Antibody variants against a RidA family protein

The target is a RidA family protein from Pseudomonadota. Its binding site combines a helix face with several neighboring loops.

Target sequence: MIERINVGPRASQLVLVDGRIETSGIVALTPRHDIAEQTRCVLAQLEQWLAQAGASKANLTRLQIWLADMSEFAAMNEVYDAWVGDQPPVRACVGAALATPQYRIEIQAFGQL

Starting antibody Fv: VH: QVQLVQSGAEVKKPGASVKVSCKASGYTSTFFQMHWVRQAPGQGLEWIGYIVMLLGDTYYNQKFKNRVTMTRDTSTSTAYMELSRLRSEDTAVYYCARTPTYRENFFGPFAIWGQGTTLTVSS VL: DIQMTQSPSSLSASVGDRVTITCKASQSVSENGFHFLNWYQQKPGKAPKLLIYAASTLQSGVPSRFSGSGSGTDFTLTISPVQAEDFATYYCQQTYGDPDTFGAGTKLELK

The predicted pose of the binder on its target:
């Protein structure tokens, strides 16, 4: 059974498949801010989507991180490391062009209830 | 339909402060920017800044940075803009406007506008 | 600040005319094919209304007689054919630089 949260014309923001959590890619609402602020924004949005699914970051199994500029990797990790806690998911972080040049980071998340 | 409803007209003396509200009715999302733009009588549009409803993060035009404060109340879907140390040149209509919540359009267009709040600053 | 220069400041037209309004930025507002340039219409006593974003993308519900073009520093709004309800002031806006800035406006009047 698939539950869909925040269904748009092209994608759902989050789906639940028998307790498995999958999110859309999440980008910052603060595109004029630097990588640290954008990372903080994306992680806060992720927590809100997880909460709507009855979950928290402790339920995360996998994070896919795309950075517009890999030279910002250390600055992103400063925010990420302060956030992730003692039950980190598996993670990949790679460089990629994002939807607009003002986005510095995009995260897609996967979890299990 | 989504609407932005602003607080009523204000008359202030120089040196005072004003706080304008902007209530987003018809939806509960916090995943958007609320911008503030003003228009002096007979003049064009001037951007003041924005607040992100989710976290309360703000970004101000440097022209206003030391006089403007933006806040929000997520429980009432209301954004606020306070402008202090008012001057006669702050006389204007103040608009709130928001970006789309659909992420493909995050950068830029002010798709929905409030009706405007007239501020008159006079001695 | 990125200055936005609109021209003309005003113009007169008849219903049925083709009208072109230009907006010039003091530096590029485009990057990687993205154009951070929007157009708004404002009637007296009313809030602005979004017409076009990303230089050429028509906002939902806006008639196809409005079109936008341009890149970099030079942008154009075209109204063809002008209708009675199009007499208003038009503003361009850039959202690339800090702060956001608007052009001074172009008033379109009935001839």
């Amino acid at each position: 059974m698939i539950e869909r949260i925040n269904v748009g014309p092209r994608a759902s923001q989050l789906v639940l498949v028998d307790g498995r959590i999958e999110t859309s890619g999440i980008v910052a609402l603060t595109p004029r801010h630097d990588i640290a602020e954008q990372t903080r924004c994306v992680l806060a949005q992720l927590e809100q989507w997880l909460a709507q699914a009855g979950a928290s970051k402790a339920n995360l199994t996998r994070l896919q991180i795309w950075l517009a500029d890999m030279s910002e990797f250390a600055a992103m990790n400063e925010v990420y490391d302060a956030w992730v806690g003692d039950q980190p998911p598996v993670r990949a972080c790679v460089g990629a062009a994002l939807a607009t040049p003002q986005y510095r980071i995009e995260i897609q998340a996967f979890g299990q209830l | 339909q989504v609407q932005l409803v602003q607080s009523g007209a204000e008359v202030k003396k120089p040196g005072a402060s004003v706080k304008v509200s902007c209530k987003a009715s018809g939806y509960t999302s916090t995943f958007f920017q609320m911008h503030w733009v003003r228009q002096a009588p007979g003049q064009g549009l001037e951007w003041i800044g924005y607040i992100v409803m989710l976290l309360g993060d703000t970004y101000y035009n440097q022209k206003f940075k030391n006089r403007v404060t933006m806040t929000r109340d997520t429980s009432t879907s209301t954004a606020y803009m306070e402008l202090s140390r008012l001057r006669s040149e702050d006389t204007a209509v103040y608009y709130c406007a928001r970006t789309p919540t659909y992420r493909e359009n995050f950068f830029g267009p002010f798709a929905i506008w409030g009706q405007g709040t007239t501020l008159t600053v006079s001695s | 600040d990125i200055q936005m220069t609109q021209s003309p400041s005003s113009l007169s037209a008849s219903v049925g005319d083709r009208v072109t309004i230009t907006c010039k930025a003091s530096q590029s507002v485009s990057e990687n094919g993205f154009h951070f340039l929007n157009w708004y219409q404002q009637k007296p006593g009313k809030a602005p209304k979004l017409l076009i974003y990303a230089a050429s993308t028509l906002q939902s519900g806006v008639p196809s007689r409005f079109s936008g073009s341009g890149s970099g520093t030079d942008f154009t709004l075209t109204i063809s054919p002008v209708q009675a309800e199009d007499f208003a002031t038009y503003y361009c806006q850039q959202t690339y630089g800090d702060p956001d800035t608007f052009g001074a406006g172009t008033k379109l009047e009935l001839k």

All structures and outcomes here are predictions from a structural model, and none has been measured. Numbering is sequential along each chain. Antibody residues are marked heavy or light, and the reference is the best design so far.

Heavy Tyr50 grazes target Thr30, Arg32 and His33, and light Gly97 grazes that same arginine. Does mutating heavy tyrosine 50 to leucine and light glycine 97 to glutamate weaken predicted binding?

Result: No, it is about the same, and the reference stays. Neither new residue makes steady contact, though light Asp98 gains a salt bridge to target Arg32.

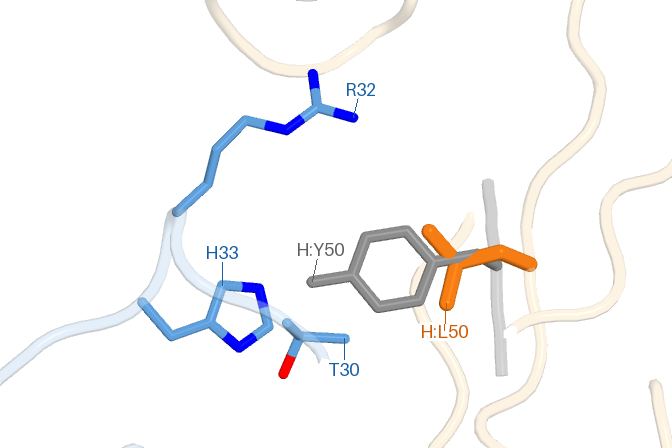
Heavy tyrosine 50 (gray) to leucine (orange), with target Thr30, Arg32 and His33 (blue). Each close-up shows one of several predicted models, with close polar atoms joined by dashes; only those that persist from model to model count as bonds in the text.

Heavy Arg103 forms a salt bridge with target Glu106 and hydrogen bonds with target Gly25 and Tyr103. Heavy Phe106 lies against target Val27, Leu29 and Tyr103. Would heavy arginine 103 to glutamate with heavy phenylalanine 106 to leucine hurt binding?

Result: Yes, predicted binding suffers. Both replacements only skim the target. Losing both sets of contacts without compensation probably explains the drop.

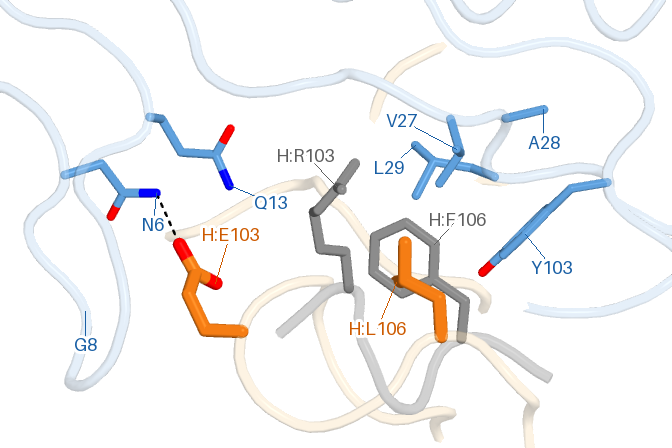
Heavy arginine 103 to glutamate and phenylalanine 106 to leucine, with target Asn6, Gln13, Leu29 and Tyr103.

The backbone of heavy Thr58 hydrogen-bonds to target His33. Does heavy threonine 58 to glutamine make a stronger predicted binder?

Result: No, it is expected to bind about as well, and is not kept. Glutamine only brushes target His33, suggesting the lost bond matters little.

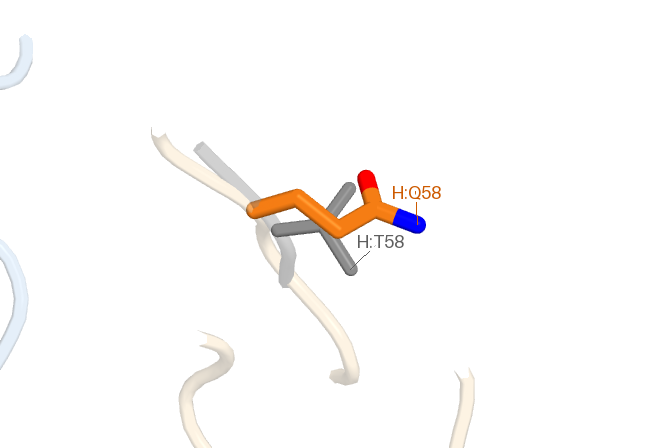
Heavy threonine 58 to glutamine.

In CDR-H3, heavy Arg103 pairs with target Glu106, while heavy Phe107 touches target Pro31, Thr100, Gln102 and Tyr103. Does a candidate with heavy arginine 103 to tyrosine and heavy phenylalanine 107 to valine bind less well?

Result: No, predicted binding is similar, and the reference stands. Tyrosine finds no steady partner and valine makes only glancing contact. The contacts do not explain this tolerance.

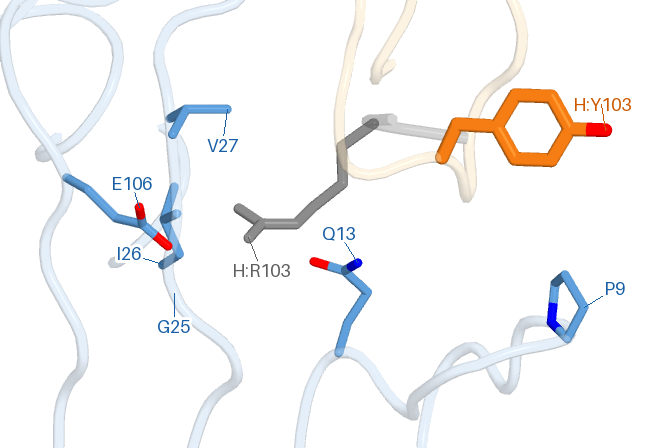
Heavy arginine 103 to tyrosine, with target Pro9, Gln13, Gly25 and Glu106.

Heavy Val52 rests on target Leu29 and Thr30, and light Phe34 on target Ala99, Thr100 and Pro101. Before they go on an order sheet, do heavy valine 52 to asparagine and light phenylalanine 34 to histidine hurt binding?

Result: Yes, modelled binding suffers. Both new residues nearly lose contact, although heavy Gln33 now presses against target Leu29 and Thr30. More polar side chains probably suit one or both patches poorly.

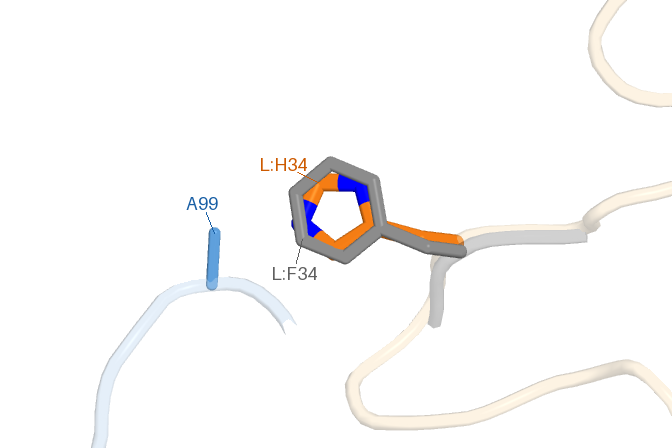
Light phenylalanine 34 to histidine, with target Ala99 and the old binder laid onto the new pose.

Heavy Leu54 nestles among target Leu29, Ala44, Gln45 and Gln48, and heavy Glu104 forms a salt bridge with target Arg10. Do heavy leucine 54 to tryptophan and heavy glutamate 104 to histidine give a stronger binder?

Result: No, the prediction is far worse, and the antibody cannot be placed reliably. Tryptophan may crowd the helix, and histidine lacks the charge to pair with arginine, but their effects cannot be separated.

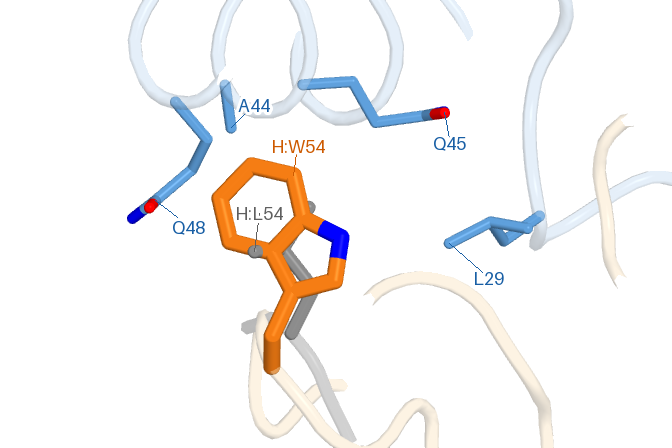
Heavy leucine 54 to tryptophan, laid onto the earlier pose, with target Leu29, Ala44, Gln45 and Gln48.

Light Asp98, in CDR-L3, has no lasting contact with the target. Does the light aspartate 98 to leucine candidate bind less well than the reference?

Result: No, it is predicted to bind better and becomes the reference. Leucine lies against target Arg32, where it probably suits the arginine's hydrocarbon stem. Elsewhere, heavy Phe106 gains contact with target Thr100, and heavy Arg103 loses its bond to target Gly25.

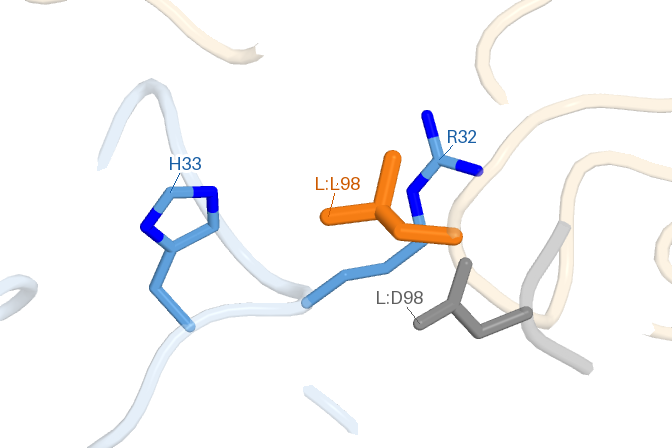
Light aspartate 98 to leucine, with target Arg32 and His33.

Heavy Phe31 now touches target Leu29, Gln45, Gln48 and Trp49, and heavy Phe106 touches target Ala99, Thr100 and Tyr103. Would heavy phenylalanine 31 to leucine with heavy phenylalanine 106 to proline hurt binding?

Result: No, the pair helps predicted binding and is carried forward. Leucine retains target Leu29 and Trp49, while proline retains target Ala99 and Tyr103 and adds a backbone hydrogen bond to the latter. Heavy Tyr102 and Phe107 also gain contacts. Proline may settle CDR-H3 into a better shape, though either mutation could be responsible.

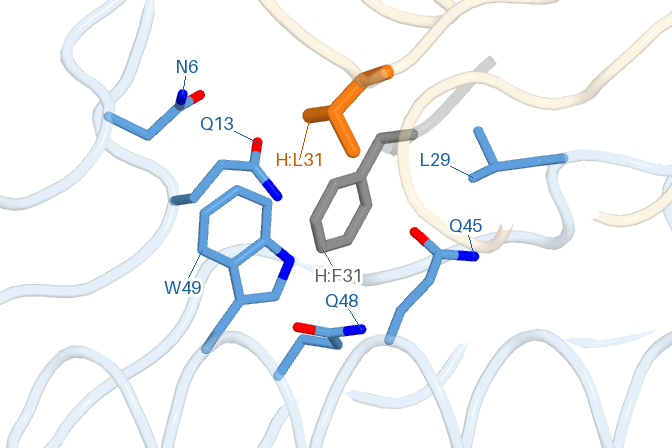
Heavy phenylalanine 31 to leucine, with target Leu29, Gln45, Gln48 and Trp49.

Light Thr95 makes backbone hydrogen bonds to target Arg32 and Gln102. Is the light threonine 95 to aspartate candidate a stronger binder?

Result: Yes, it is predicted to be stronger and becomes the reference. Only the bond to target Arg32 remains, so the gain may come from placing negative charge near that arginine.

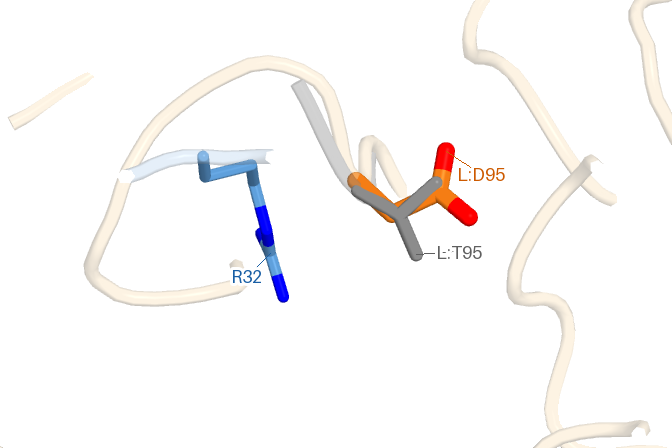
Light threonine 95 to aspartate, with target Arg32.

Heavy Phe32 brushes target Leu29, and heavy Arg103 now hydrogen-bonds to the backbone of target Ala11. Do heavy phenylalanine 32 to valine and heavy arginine 103 to glutamate weaken binding?

Result: No, computed binding improves, and both are kept. Valine makes no steady contact, glutamate forms a backbone hydrogen bond to target Arg10, and heavy Leu54 reaches target Trp49. Heavy Arg103 has already lost its salt bridge in this background, perhaps making it easier to replace, but neither mutation can be credited alone.

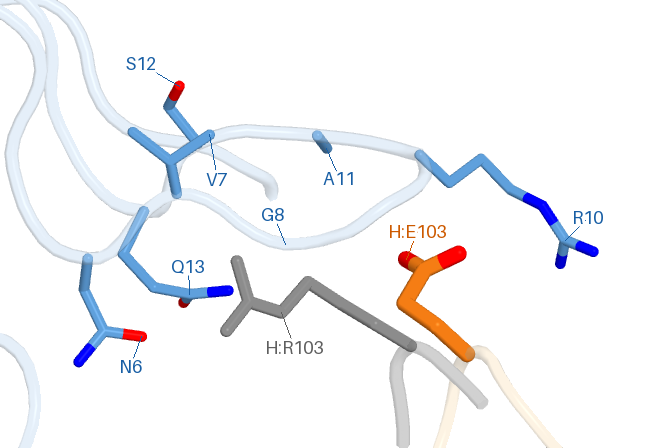
Heavy arginine 103 to glutamate, with target Arg10, Ala11 and Gln13.

Heavy Leu55 sits against target Cys41, Ala44 and Gln48 on the helix. Before it is ordered, is heavy leucine 55 to phenylalanine expected to hurt binding?

Result: No, it is essentially neutral, and leucine stays. The ring meets target Leu29, Ala44 and Gln45, apparently trading one set of contacts for a comparable one.

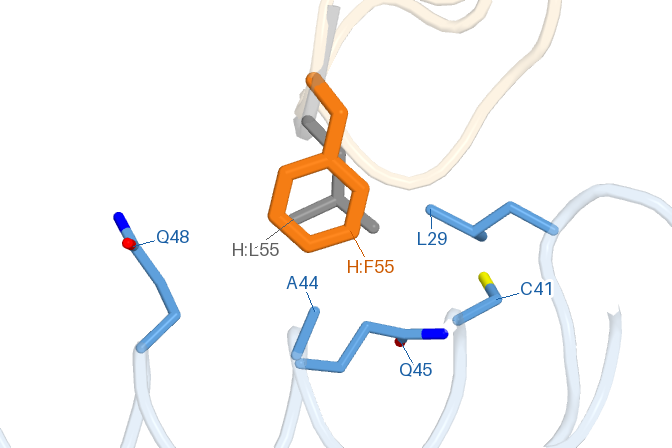
Heavy leucine 55 to phenylalanine, with target Leu29, Cys41, Ala44, Gln45 and Gln48.

Heavy Tyr50 now hydrogen-bonds to target His33, and heavy Tyr102 contacts target Val27, Ala99 and Tyr103. Do heavy tyrosine 50 to threonine and heavy tyrosine 102 to valine give a stronger binder?

Result: No, it is predicted to be weaker. Threonine loses the hydrogen bond and valine loses target Ala99, probably because these shorter side chains cannot reach as far.

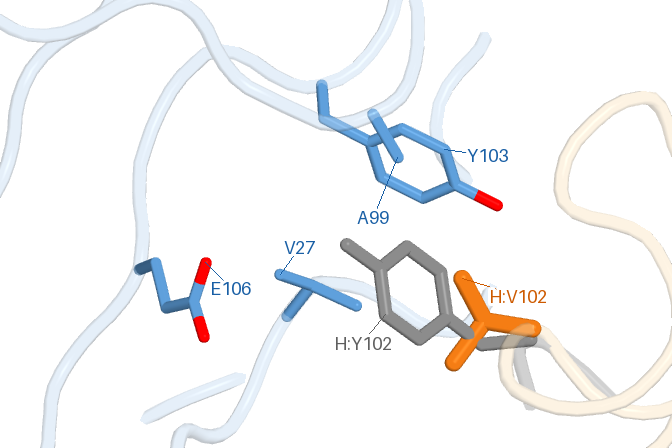
Heavy tyrosine 102 to valine, with target Val27, Ala99 and Tyr103.

Heavy Glu103 has its backbone bond to target Arg10, while light Asp95 now only grazes target Arg32. Does a candidate with heavy glutamate 103 to glycine and light aspartate 95 to threonine bind less well?

Result: Yes, predicted binding falls. Glycine keeps the bond and threonine regains its earlier ones, but heavy Tyr102 loses target Ala99 and Tyr103, and heavy Pro106 loses its hydrogen bond. A looser CDR-H3, the loss of negative charge, or both may be responsible.

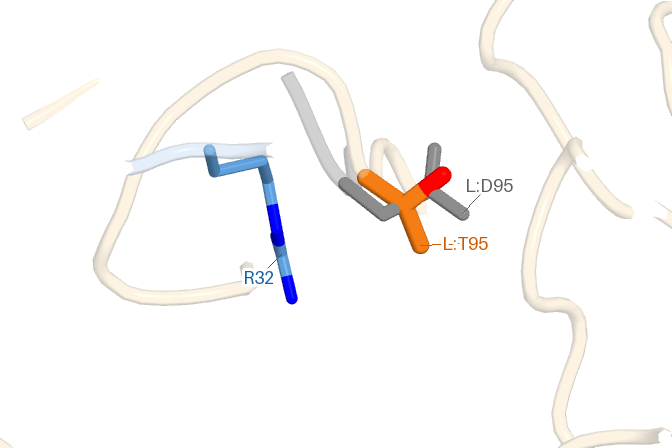
Light aspartate 95 to threonine, with target Arg32.

Light Asp95 skims target Arg32, to which light Gly97 makes a backbone hydrogen bond. Would light aspartate 95 to threonine with light glycine 97 to glutamate hurt binding?

Result: No, the prediction is essentially neutral, and the reference stays. Threonine makes a backbone bond to target Gln102, while glutamate only brushes target Arg32. Keeping an acid nearby may offset the lost aspartate.

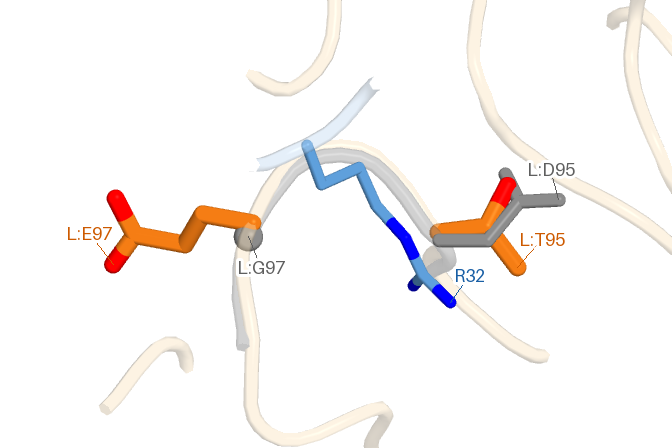
Light aspartate 95 to threonine and glycine 97 to glutamate, with target Arg32.

Heavy Glu103 bonds through its backbone to target Arg10, and light Phe34 covers target Thr100 and Pro101. Do heavy glutamate 103 to tyrosine and light phenylalanine 34 to tyrosine give a stronger binder?

Result: No, modelled binding is about equal, and neither is kept. These contacts all persist, plausibly because the backbone bond needs no particular side chain and light Tyr34 preserves the ring.

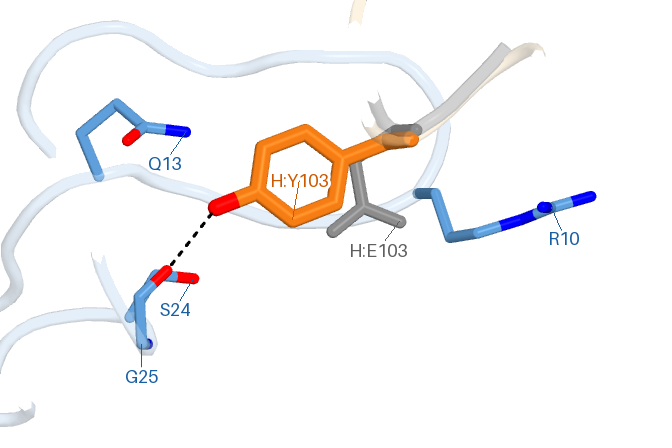
Heavy glutamate 103 to tyrosine, with target Arg10, Gln13, Ser24 and Gly25.

The best design overall carries heavy Leu31, Val32, Glu103 and Pro106 with light Asp95 and Leu98. It is predicted to bind far better than the start, and its interface is modelled with confidence.

Its sequence: VH: QVQLVQSGAEVKKPGASVKVSCKASGYTSTLVQMHWVRQAPGQGLEWIGYIVMLLGDTYYNQKFKNRVTMTRDTSTSTAYMELSRLRSEDTAVYYCARTPTYEENPFGPFAIWGQGTTLTVSS VL: DIQMTQSPSSLSASVGDRVTITCKASQSVSENGFHFLNWYQQKPGKAPKLLIYAASTLQSGVPSRFSGSGSGTDFTLTISPVQAEDFATYYCQQDYGLPDTFGAGTKLELK

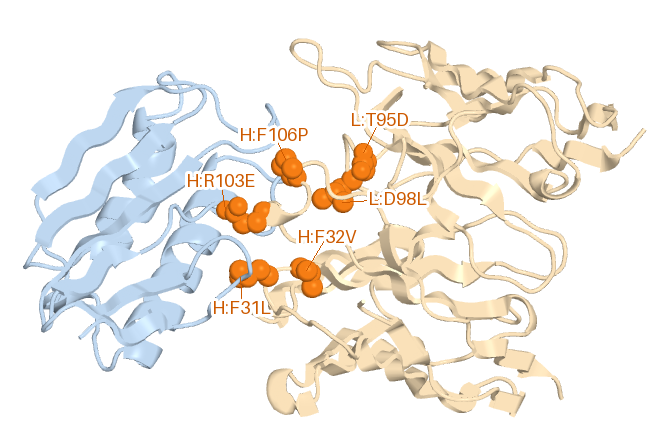
The final complex, with the target pale blue, the antibody pale orange and the mutated side chains as orange spheres.

The predictions favor nonpolar side chains at heavy 31, 52, 54 and 55, covering target Leu29 and the helix. Around target Arg32 they favor leucine at light 98 and aspartate at light 95, the two gains shown by single mutations, alongside a salt bridge from light Asp100. The target loop from Ala99 to Tyr103 is held by heavy Tyr102 and Pro106 and by aromatic rings at light 34 and 36, while heavy Tyr50 reaches target His33. Heavy 103 accepts glutamate or tyrosine and does not appear to need a salt bridge.

The cautions all come from paired mutations, so they are less certain. The predictions disfavor asparagine at heavy 52 with histidine at light 34, shortening both heavy Tyr50 and Tyr102, and glycine at heavy 103 with loss of light Asp95. They also disfavor stripping contacts from heavy 103 and 106 together. The largest penalty comes from a bulky tryptophan at heavy 54 combined with loss of the acid at heavy 104.